# Antibody substitutions against a GIY-YIG nuclease family protein

The binder, an antibody Fv, covers a surface made of a helix, neighbouring strands and a basic loop on a GIY-YIG nuclease family protein from Flavobacteriaceae. All structures and binding effects here are model predictions, and experiments might show something different.

Target sequence: MILPYCVYVLQSEKDLLLYHGYTTNLHNRIINHNRGGTKSTSRRRPLKLIYCEFFLSKKDAKRREMYFKTSQGKRMLKLVLKRTLKEINYPKRKT

Starting binder: VH: EVQLVESGGGLIQPGGSLRLSCAASGLLSRLAFYHWVRQAPGKGLEWVSVLGLENKTDYADSVKGRFTISRNNSKNTLYLQMNSLRAEDTAIYYCARSTGTYFDSWGQGTLVTVSS VL: DIQMTQSPSSVSASVGDRVTITCRASQGIYDNLAWYQQKPGKAPQLLIYAADSLKSGVPPRFSGSGSGTDFTLTITSLQPEDFASYYCQQYYDGDPLTFGGGTKVEIK

The predicted pose of the binder on its target:
């Protein structure tokens, strides 16, 4: 692994809303989400990967994951993914 | 949605080599899982290989060491290099997309015939 | 490997008939089962995922049920376009992903 620590963003095709998480194995983590192995996303399947960031430092990745949970982080993510969210029909008026 | 178009099938002798191509289109094609699935004439479906996230690959036991899945990122094209072909490799080869689980998009297939 | 046993291997039916196809996994796979339709000379197309969830655009006459090891695909009123082969597929274990042997639905 060149950059082993990953923060990722999924879109639920069922509710069109986002989910973000942290992993050291993105490949298996996405499979596990879609197998129903994650309680918070099991009823929201299918889930597709729309964004990921890879870090050399675990601390930087964990800080980034926590940032995405804040209001500032969510607003930043929507700006960074502006074109992506339009392409995948992400709902415009969400809190 | 993504469209998948396979090419490169044909008639080859046992022991020969052939490379299949699958051109993928659409947004986010690099963030999906791509597979080869084959179907022998008059038979059922058999999973062959996956190219997943982080360039992870896996293969059915029947093709390990003979087949190699890869991609060209600039062309958004998936490949299946098939070496040491055998008669039992005769099949229609489908390229398919998934989220790592079931297949939500399939190409039209390309026929590979391995015969003397 | 998880083996998928699909039955019947073929069925002859008339338009309007109810058709039931079963699929049994060699071990528990929770709801990690998909169903595909393959018309002659065409690629398979996804019908159902997660055992009972219809893909968008699939007619409501198709339904799936089951969990664990025993799964059923039902067509409640067979239409002319439904004459095809049907396959189940488990995705609980991707080493390897495995399919049922298929069921050919033919016009009587």
């Amino acid at each position: 692994m060149i950059l082993p620590y990953c923060v990722y963003v999924l879109q639920s095709e069922k509710d069109l809303l986002l989910y973000h998480g942290y992993t050291t194995n993105l490949h298996n983590r996405i499979i596990n989400h879609n197998r129903g192995g994650t309680k918070s996303t099991s009823r929201r399947r299918p889930l597709k990967l729309i964004y990921c960031e890879f870090f050399l430092s675990k601390k930087d990745a964990k800080r980034r994951e926590m940032y995405f949970k804040t209001s500032q982080g969510k607003r930043m993510l929507k700006l960074v993914l502006k074109r992506t969210l339009k392409e995948i029909n992400y709902p415009k008026r969400k809190t | 949605e993504v469209q998948l178009v396979e090419s490169g099938g044909g008639l080859i002798q046992p022991g020969g080599s052939l490379r299949l191509s699958c051109a993928a289109s659409g947004l986010l094609s690099r963030l999906a899982f791509y597979h080869w699935v084959r179907q022998a004439p008059g038979k059922g479906l058999e999973w062959v290989s996956v190219l997943g996230l982080e360039n992870k690959t896996d293969y059915a036991d029947s093709v390990k060491g003979r087949f190699t899945i890869s991609r060209n990122n600039s062309k958004n094209t998936l490949y299946l290099q098939m070496n040491s072909l055998r008669a039992e490799d005769t099949a229609i080869y489908y390229c398919a997309r998934s989220t790592g689980t079931y297949f939500d998009s399939w190409g039209q297939g390309t026929l590979v015939t391995v015969s003397s | 490997d998880i083996q998928m046993t699909q039955s019947p291997s073929s069925v002859s039916a008339s338009v309007g008939d109810r058709v039931t196809i079963t699929c049994r996994a060699s071990q528990g796979i929770y709801d990690n089962l998909a169903w595909y339709q393959q018309k002659p000379g065409k690629a398979p197309q996804l019908l159902i995922y997660a055992a009972d969830s219809l893909k968008s655009g699939v007619p409501p006459r198709f339904s799936g049920s089951g969990s664990g090891t025993d799964f059923t695909l039902t067509i409640t009123s067979l239409q002319p376009e439904d004459f095809a082969s049907y396959y189940c597929q488990q995705y609980y274990d991707g080493d390897p992903l495995t399919f049922g042997g298929g069921t050919k639905v033919e016009i009587k």

HC and LC mark the binder's heavy and light chains, each numbered sequentially rather than by an antibody scheme. At the start, the heavy chain covers the target helix from L26 to N34 and the strand at L49 and I50, while the light chain meets target R35, R45 and P46. Each round modifies the reference, the best design so far.

## Round 1

The substitutions are HC T99N and LC S53R. HC T99, in CDR-H3, only grazes target I30, N34 and L47; LC S53, in CDR-L2, has no lasting contact.

Here's my read on the pair: probably a gain in predicted affinity. It becomes the reference. HC N99 rests against target N34 and hydrogen-bonds to it, as suits two amides. LC R53 sits near the like-charged target K14 and R45, so the asparagine is the likelier contributor, though neither is tested alone.

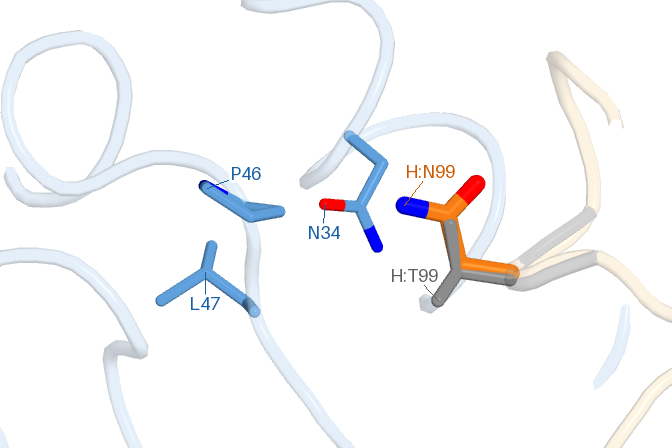
HC T99N beside target N34, P46 and L47, with the old side chain gray, the new one orange and target residues blue. Each close-up shows one of several predicted models, with close polar atoms joined by dashes; the discussion ignores those that don't recur across predictions.

## Round 2

Next comes HC K56R with LC Y91L. HC K56 hydrogen-bonds to target N25 and leans on H27, while LC Y91 lies against target R35.

In terms of predicted binding, this presumably makes the binder inferior to the reference. HC R56 reproduces the lysine's contacts, but LC L91 hardly reaches target R35. Losing a broad ring beside that arginine may be the cost.

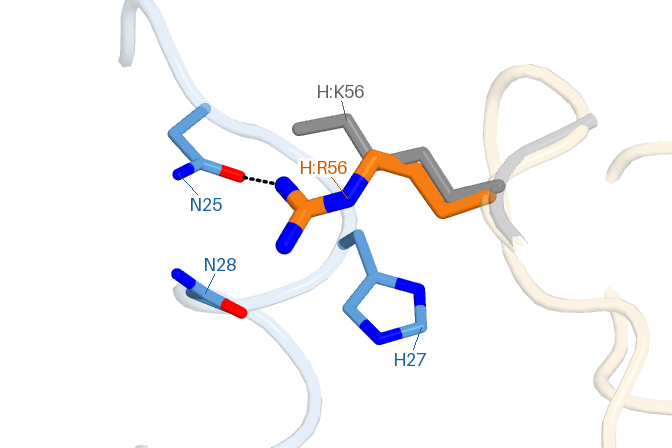
HC K56R with target N25, H27 and N28.

## Round 3

This round combines HC L31Y/G52K/L53F. HC L31 contacts target L49 and I50, and HC G52 skims target H27. HC L53 nestles among target L26, H27, I30 and L49, with a backbone hydrogen bond to H27.

Carrying these, the binder is greatly impaired in modelled binding relative to the reference. No reliable pose emerges. All three side chains grow, so crowding is plausible, but its source is unresolved.

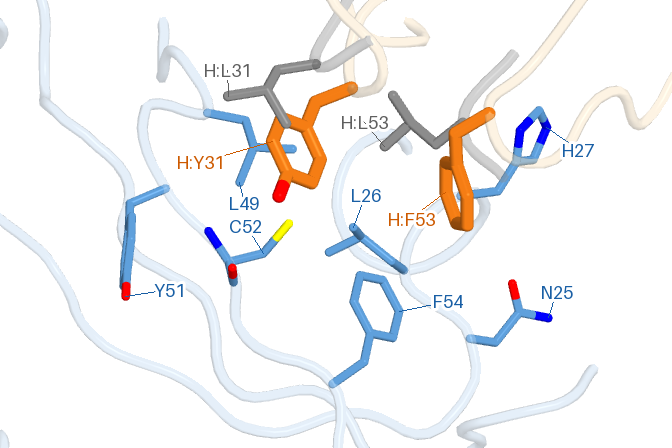
HC L53F and L31Y overlaid on the earlier pose, near target L26, H27, L49 and Y51.

## Round 4

HC E54F accompanies LC Y30G/Y92N. HC E54 hydrogen-bonds to the target L26 backbone and touches target F54. LC Y30 has no stable contact, and the LC Y92 backbone bonds to target R35.

Adding these should make predicted binding weaker. The new phenylalanine meets target L26 and F54 but cannot hydrogen-bond. HC L53 also loses target I30 and L49, and HC K56 loses its bond to target N25. LC N92 keeps the backbone bond and LC G30 stays out of contact, so I suspect the disturbed CDR-H2.

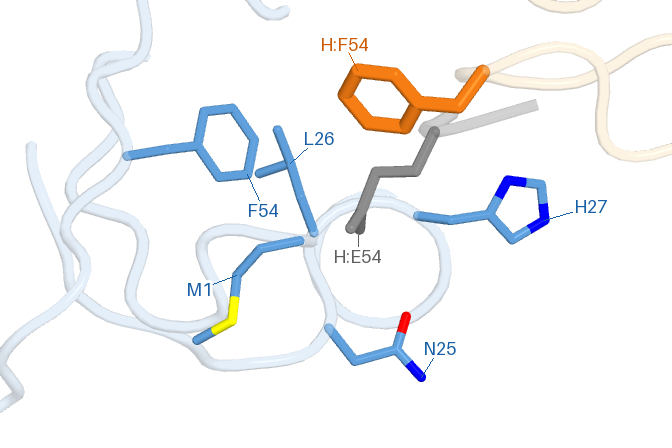
HC E54F with target M1, L26, H27 and F54.

## Round 5

The set is HC T101Q/Y102I with LC Y49M. HC T101 sits against target N34 and R35. HC Y102 brushes target P46, on which the framework residue LC Y49 rests.

My read on this set: probably a large loss in predicted affinity. The pose shifts. HC Q101 bonds to the backbone of target N34 and L47, HC I102 and LC M49 contact target P46, and HC N99 gains bonds to target E13 and L47. Meanwhile HC L53 loses target L49, and HC E54 loses target L26 and F54. The new contacts apparently cannot compensate for displacing CDR-H2.

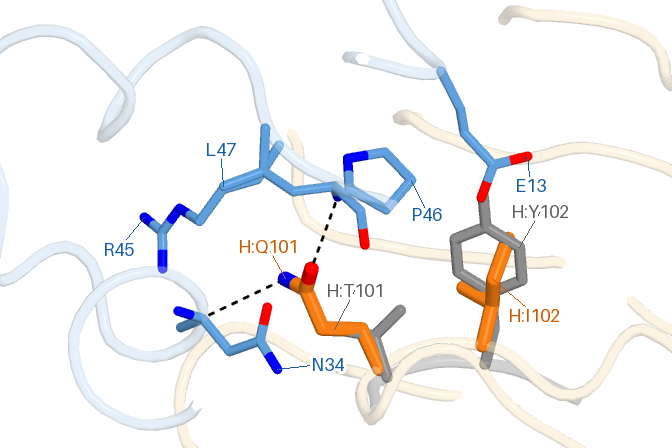
HC T101Q/Y102I, with the old binder overlaid on the new pose, near target N34, P46 and L47.

## Round 6

LC N32S/A50T/Y91F changes only the light chain. LC N32 bonds to the target R35 backbone and, like LC Y91, lies against that residue. LC A50 just reaches target R45.

For predicted target binding, the trio presumably leaves the binder far inferior to the reference. LC S32 keeps the bond but loses the packing, LC F91 still contacts target R35, and LC T50 meets target R45. A looser fit around R35 may contribute, though the contacts hardly explain so large a drop.

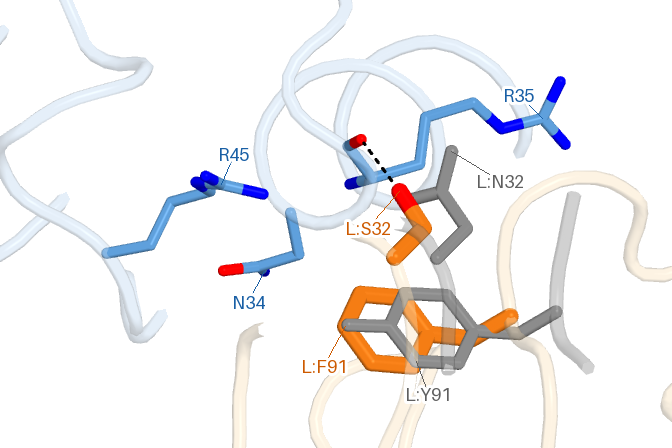
LC N32S/Y91F with target N34, R35 and R45.

## Round 7

HC E54G/N99H replaces the glutamate that touches target F54 and bonds to the L26 backbone, along with the asparagine paired with target N34.

With these, the binder is severely impaired in computed binding. HC G54 makes no lasting contact, and HC K56 loses its bond to target N25. HC H99 meets target K48 and bonds to N34 only through its backbone. Weakening two separate polar anchors probably explains the result.

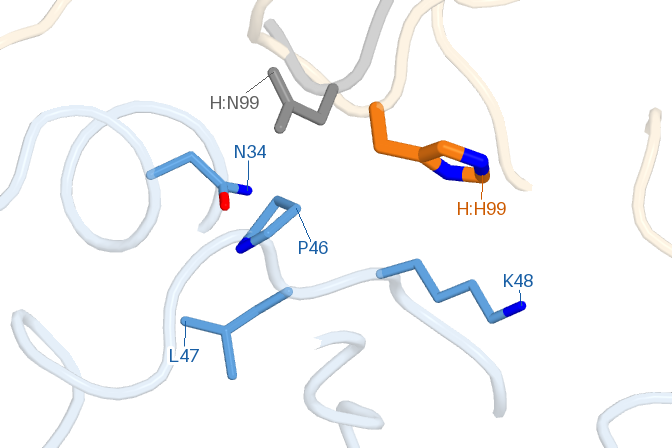
HC N99H with target N34, P46, L47 and K48.

## Round 8

Here HC L31I/G100V joins LC Y91N. HC L31 rests on target L49 and I50, HC G100 grazes target I31, and LC Y91 flanks target R35.

Adding these should make predicted binding much weaker. The model finds no dependable placement. Valine may not fit where glycine approaches the helix, but branching at HC 31 or losing the LC 91 ring could also matter.

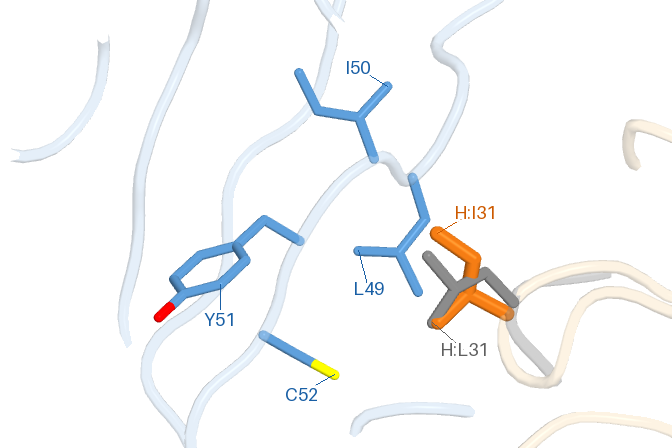
HC L31I with target L49, I50, Y51 and C52.

## Round 9

HC G52Q/Y102M alters two residues with only faint contacts, to target H27 and P46 respectively.

Here's my read: probably a steep loss in predicted affinity. The pose is too uncertain to assign contacts. As in round 3, HC G52 gains a side chain, which suggests a shortage of space there, although the methionine remains a suspect.

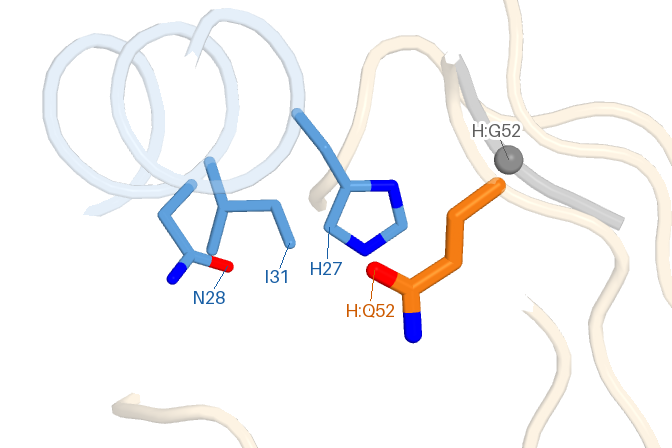
HC G52Q overlaid on the earlier pose, near target H27, N28 and I31.

## Round 10

HC L31F comes with LC Y30R/D93S. HC L31, in CDR-H1, covers target L49 and I50; neither light-chain residue has a persistent contact.

In predicted binding, this presumably makes the binder superior to the reference, and all three are carried forward. HC F31 extends along the target strand from L49 through C52, although HC L53 loses target L49. LC R30 and S93 only brush target R35. A flat, nonpolar ring plausibly suits this strand, without the gain being isolated. The earlier tyrosine differs by a hydroxyl but also came with two bulky CDR-H2 substitutions.

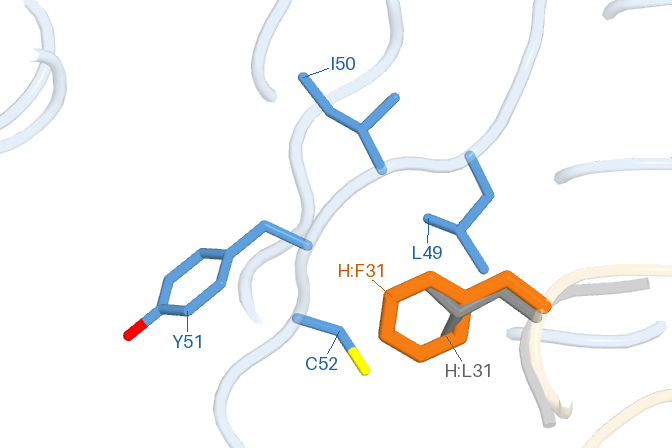
HC L31F with target L49, I50, Y51 and C52.

## Round 11

The substitutions are HC E54F/N99W and LC R53Q. HC E54 bonds to the backbone of target L26 and H27 and touches L26 and F54. HC N99 bonds to target N34, and LC R53 lies near target K14 and R45.

Carrying this set, the binder is impaired in modelled binding. LC Q53 bonds to target K14, but both new heavy-chain rings give up side-chain hydrogen bonds, with HC W99 leaning on target K48. HC F31, F33 and L53 each lose a contact too. The rings seem to loosen the surrounding fit.

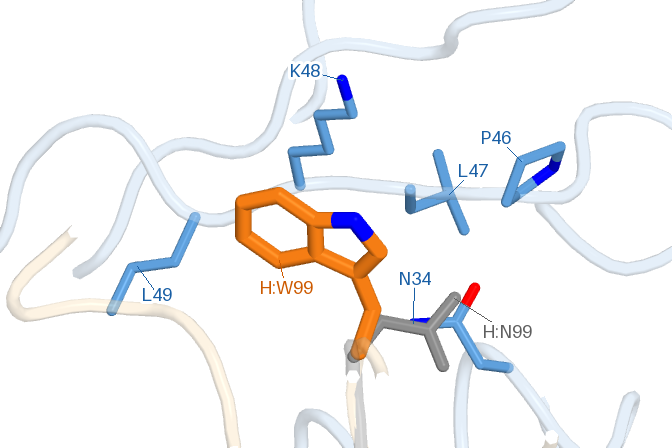
HC N99W with target N34, L47, K48 and L49.

## Round 12

HC T101F pairs with LC Y91F. HC T101 contacts target N34, while LC Y91 lies along target R35 and bonds to it through the backbone.

Adding the pair should weaken predicted binding greatly. HC F101 spreads over target N34, R45 and P46, and LC R53 gains a bond to the R45 backbone. LC F91, however, retains only a glancing contact with target R35. Extra bulk at HC 101 may disturb that site, or the missing tyrosine hydroxyl may matter.

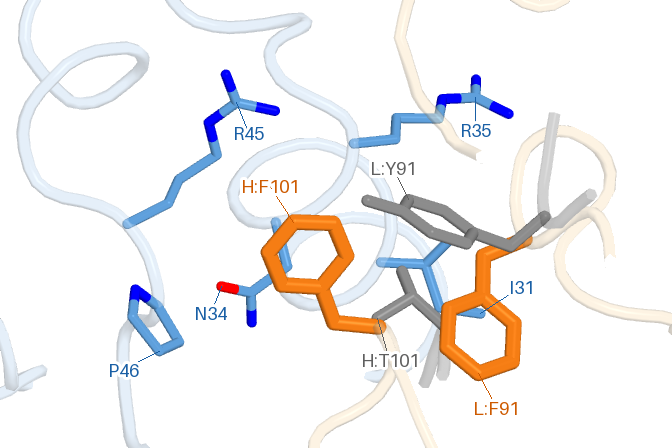
HC T101F and LC Y91F with target N34, R35, R45 and P46.

## Round 13

HC G52T/Y102W enlarges the residues that skim target H27 and P46.

My read on these: probably a major loss in predicted affinity. HC T52 presses against target H27, and HC W102 against target N34 and P46. Yet HC L53 loses target I30 and its bond to H27, and HC F31 loses target C52. Threonine may wedge CDR-H2 away from the helix, consistent with the other HC G52 replacements.

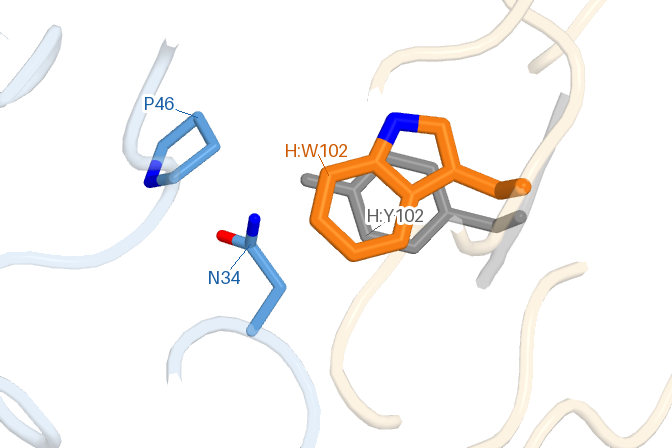
HC Y102W with target N34 and P46.

## Round 14

LC R53G/Y92F replaces the arginine near target K14 and R45 and the tyrosine whose backbone bonds to target R35.

In predicted binding, the pair presumably puts the binder on par with the reference, which stays. LC G53 has no lasting contact, LC F92 only grazes target R35, and HC N99 loses its backbone bond to target N34. Relief of charge repulsion might offset these losses, or neither side chain may matter much.

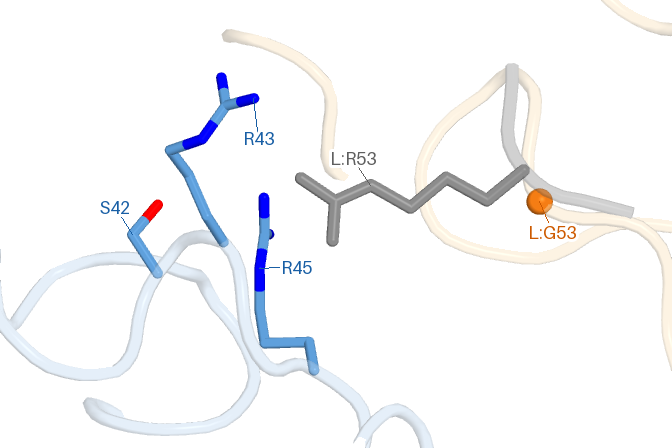
LC R53G with target S42, R43 and R45.

## Round 15

HC A32Y and LC D95Y change positions in CDR-H1 and CDR-L3 that make no stable target contact.

Carrying both, the binder is improved in computed binding and becomes the reference. HC Y32 lightly touches target K48, and LC Y95 target H27 and I31. HC T101 gains target R35, while LC Y91 loses its backbone bond to it. The rings may fill out the rim, but such faint contacts explain the gain only weakly.

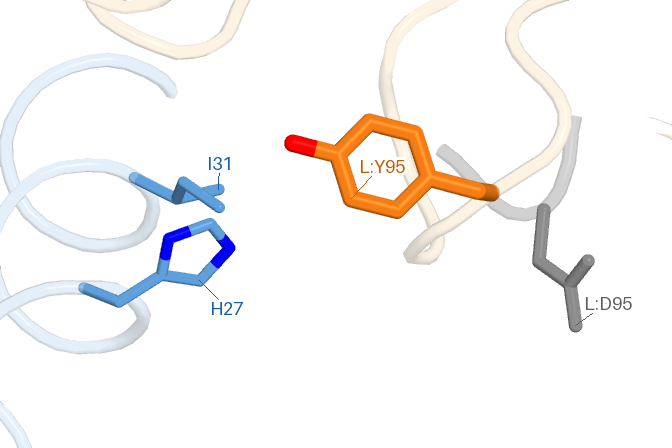
LC D95Y with target H27 and I31.

## Round 16

HC E54V accompanies LC G94Y. HC E54 touches target M1, L26 and F54 and bonds to the L26 backbone; LC G94 just reaches target R35.

Adding these should leave predicted binding about the same, so the reference stands. HC V54 keeps target L26 and F54, but the glutamate's hydrogen bond disappears, as does that between HC K56 and target N25. LC Y94 settles against target N28, I31 and R35, perhaps balancing the polar losses.

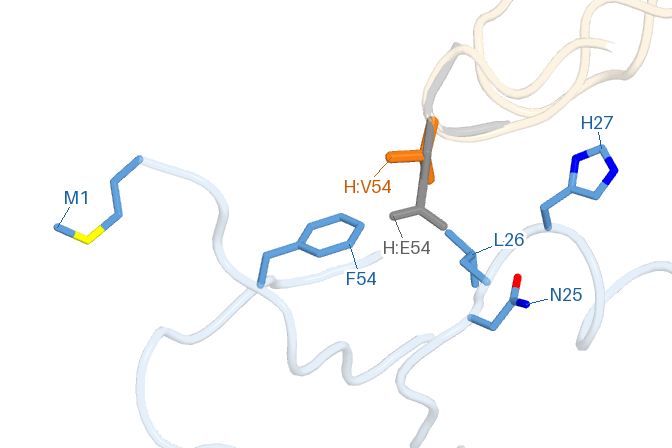
HC E54V with target M1, L26, H27 and F54.

## Round 17

The set is HC E54W with LC D31R/R53Y. HC E54 contacts target M1, L26 and F54. LC D31 forms a salt bridge with target R45, which LC R53 also approaches.

Here's my read on the three: probably a large loss in predicted affinity. LC R31 makes no lasting contact, LC Y53 skims target K14, R43 and R45, and HC W54 retains only target F54. HC F31 loses target Y51, and HC L53 its bond to target H27. Charge reversal beside a basic loop and a loosened heavy chain both plausibly contribute.

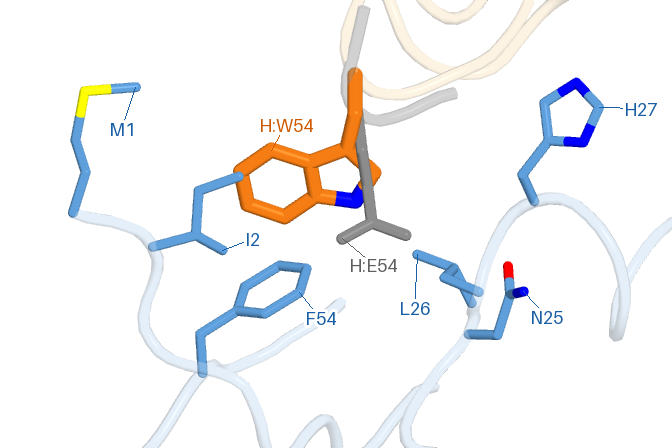
HC E54W with target M1, L26, H27 and F54.

## Round 18

HC N99Q/G100L joins LC Y92F. HC N99 bonds to target N34 through side chain and backbone. HC G100 grazes target I31, and LC Y92 target R35.

In terms of predicted binding, these presumably make the binder far inferior to the reference. No trustworthy pose results. LC Y92F was tolerated in round 14, which points toward CDR-H3: glutamine may be too long, or leucine may crowd the helix.

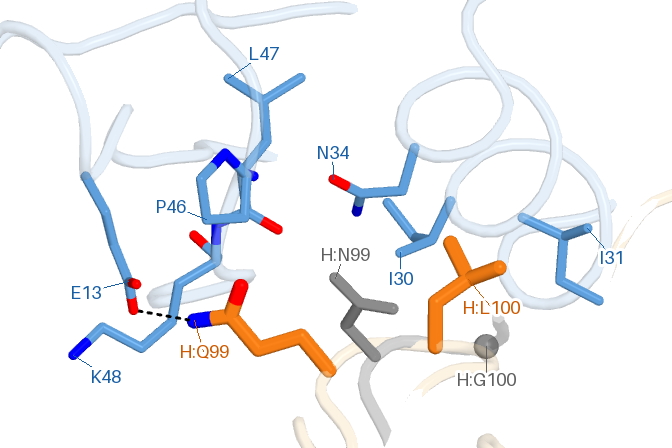
HC N99Q/G100L with target I30, I31, N34 and L47.

## What this target wants

The best design is the round 15 reference, carrying HC L31F/A32Y/T99N and LC Y30R/S53R/D93S/D95Y. It has a confidently modelled interface and is predicted to bind far better than the start.

Final binder: VH: EVQLVESGGGLIQPGGSLRLSCAASGLLSRFYFYHWVRQAPGKGLEWVSVLGLENKTDYADSVKGRFTISRNNSKNTLYLQMNSLRAEDTAIYYCARSNGTYFDSWGQGTLVTVSS VL: DIQMTQSPSSVSASVGDRVTITCRASQGIRDNLAWYQQKPGKAPQLLIYAADRLKSGVPPRFSGSGSGTDFTLTITSLQPEDFASYYCQQYYSGYPLTFGGGTKVEIK

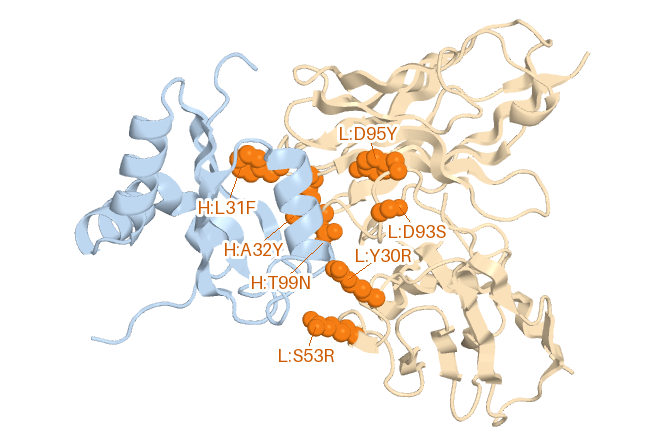
The final complex, with the target pale blue, the binder pale orange and side chains that differ from the start as orange spheres.

The predictions favor a hydrophobic core, with HC F31 along target L49 to C52 and HC F33 and L53 against the helix around target H27 and I30. Around it they favor well-fitted polar residues: HC N99 and a compact HC T101 at target N34, HC E54 at the target L26 backbone, HC K56 at target N25, and an acidic LC D31 opposite target R45. LC N32 and Y91 hold target R35, and LC Y49 covers target P46. Rim tyrosines at HC 32 and LC 95 are favored as a pair, while LC 53 appears permissive.

The predictions disfavor any tested replacement of HC G52 or G100, larger residues at HC 99 or 101, aromatics at HC 54, replacing HC Y102 or LC Y91, and reversing the charge at LC 31. Since every substitution came in combination, these preferences are inferences. Overall, added contact seems to help only when the existing fit to the helix and strand largely survives.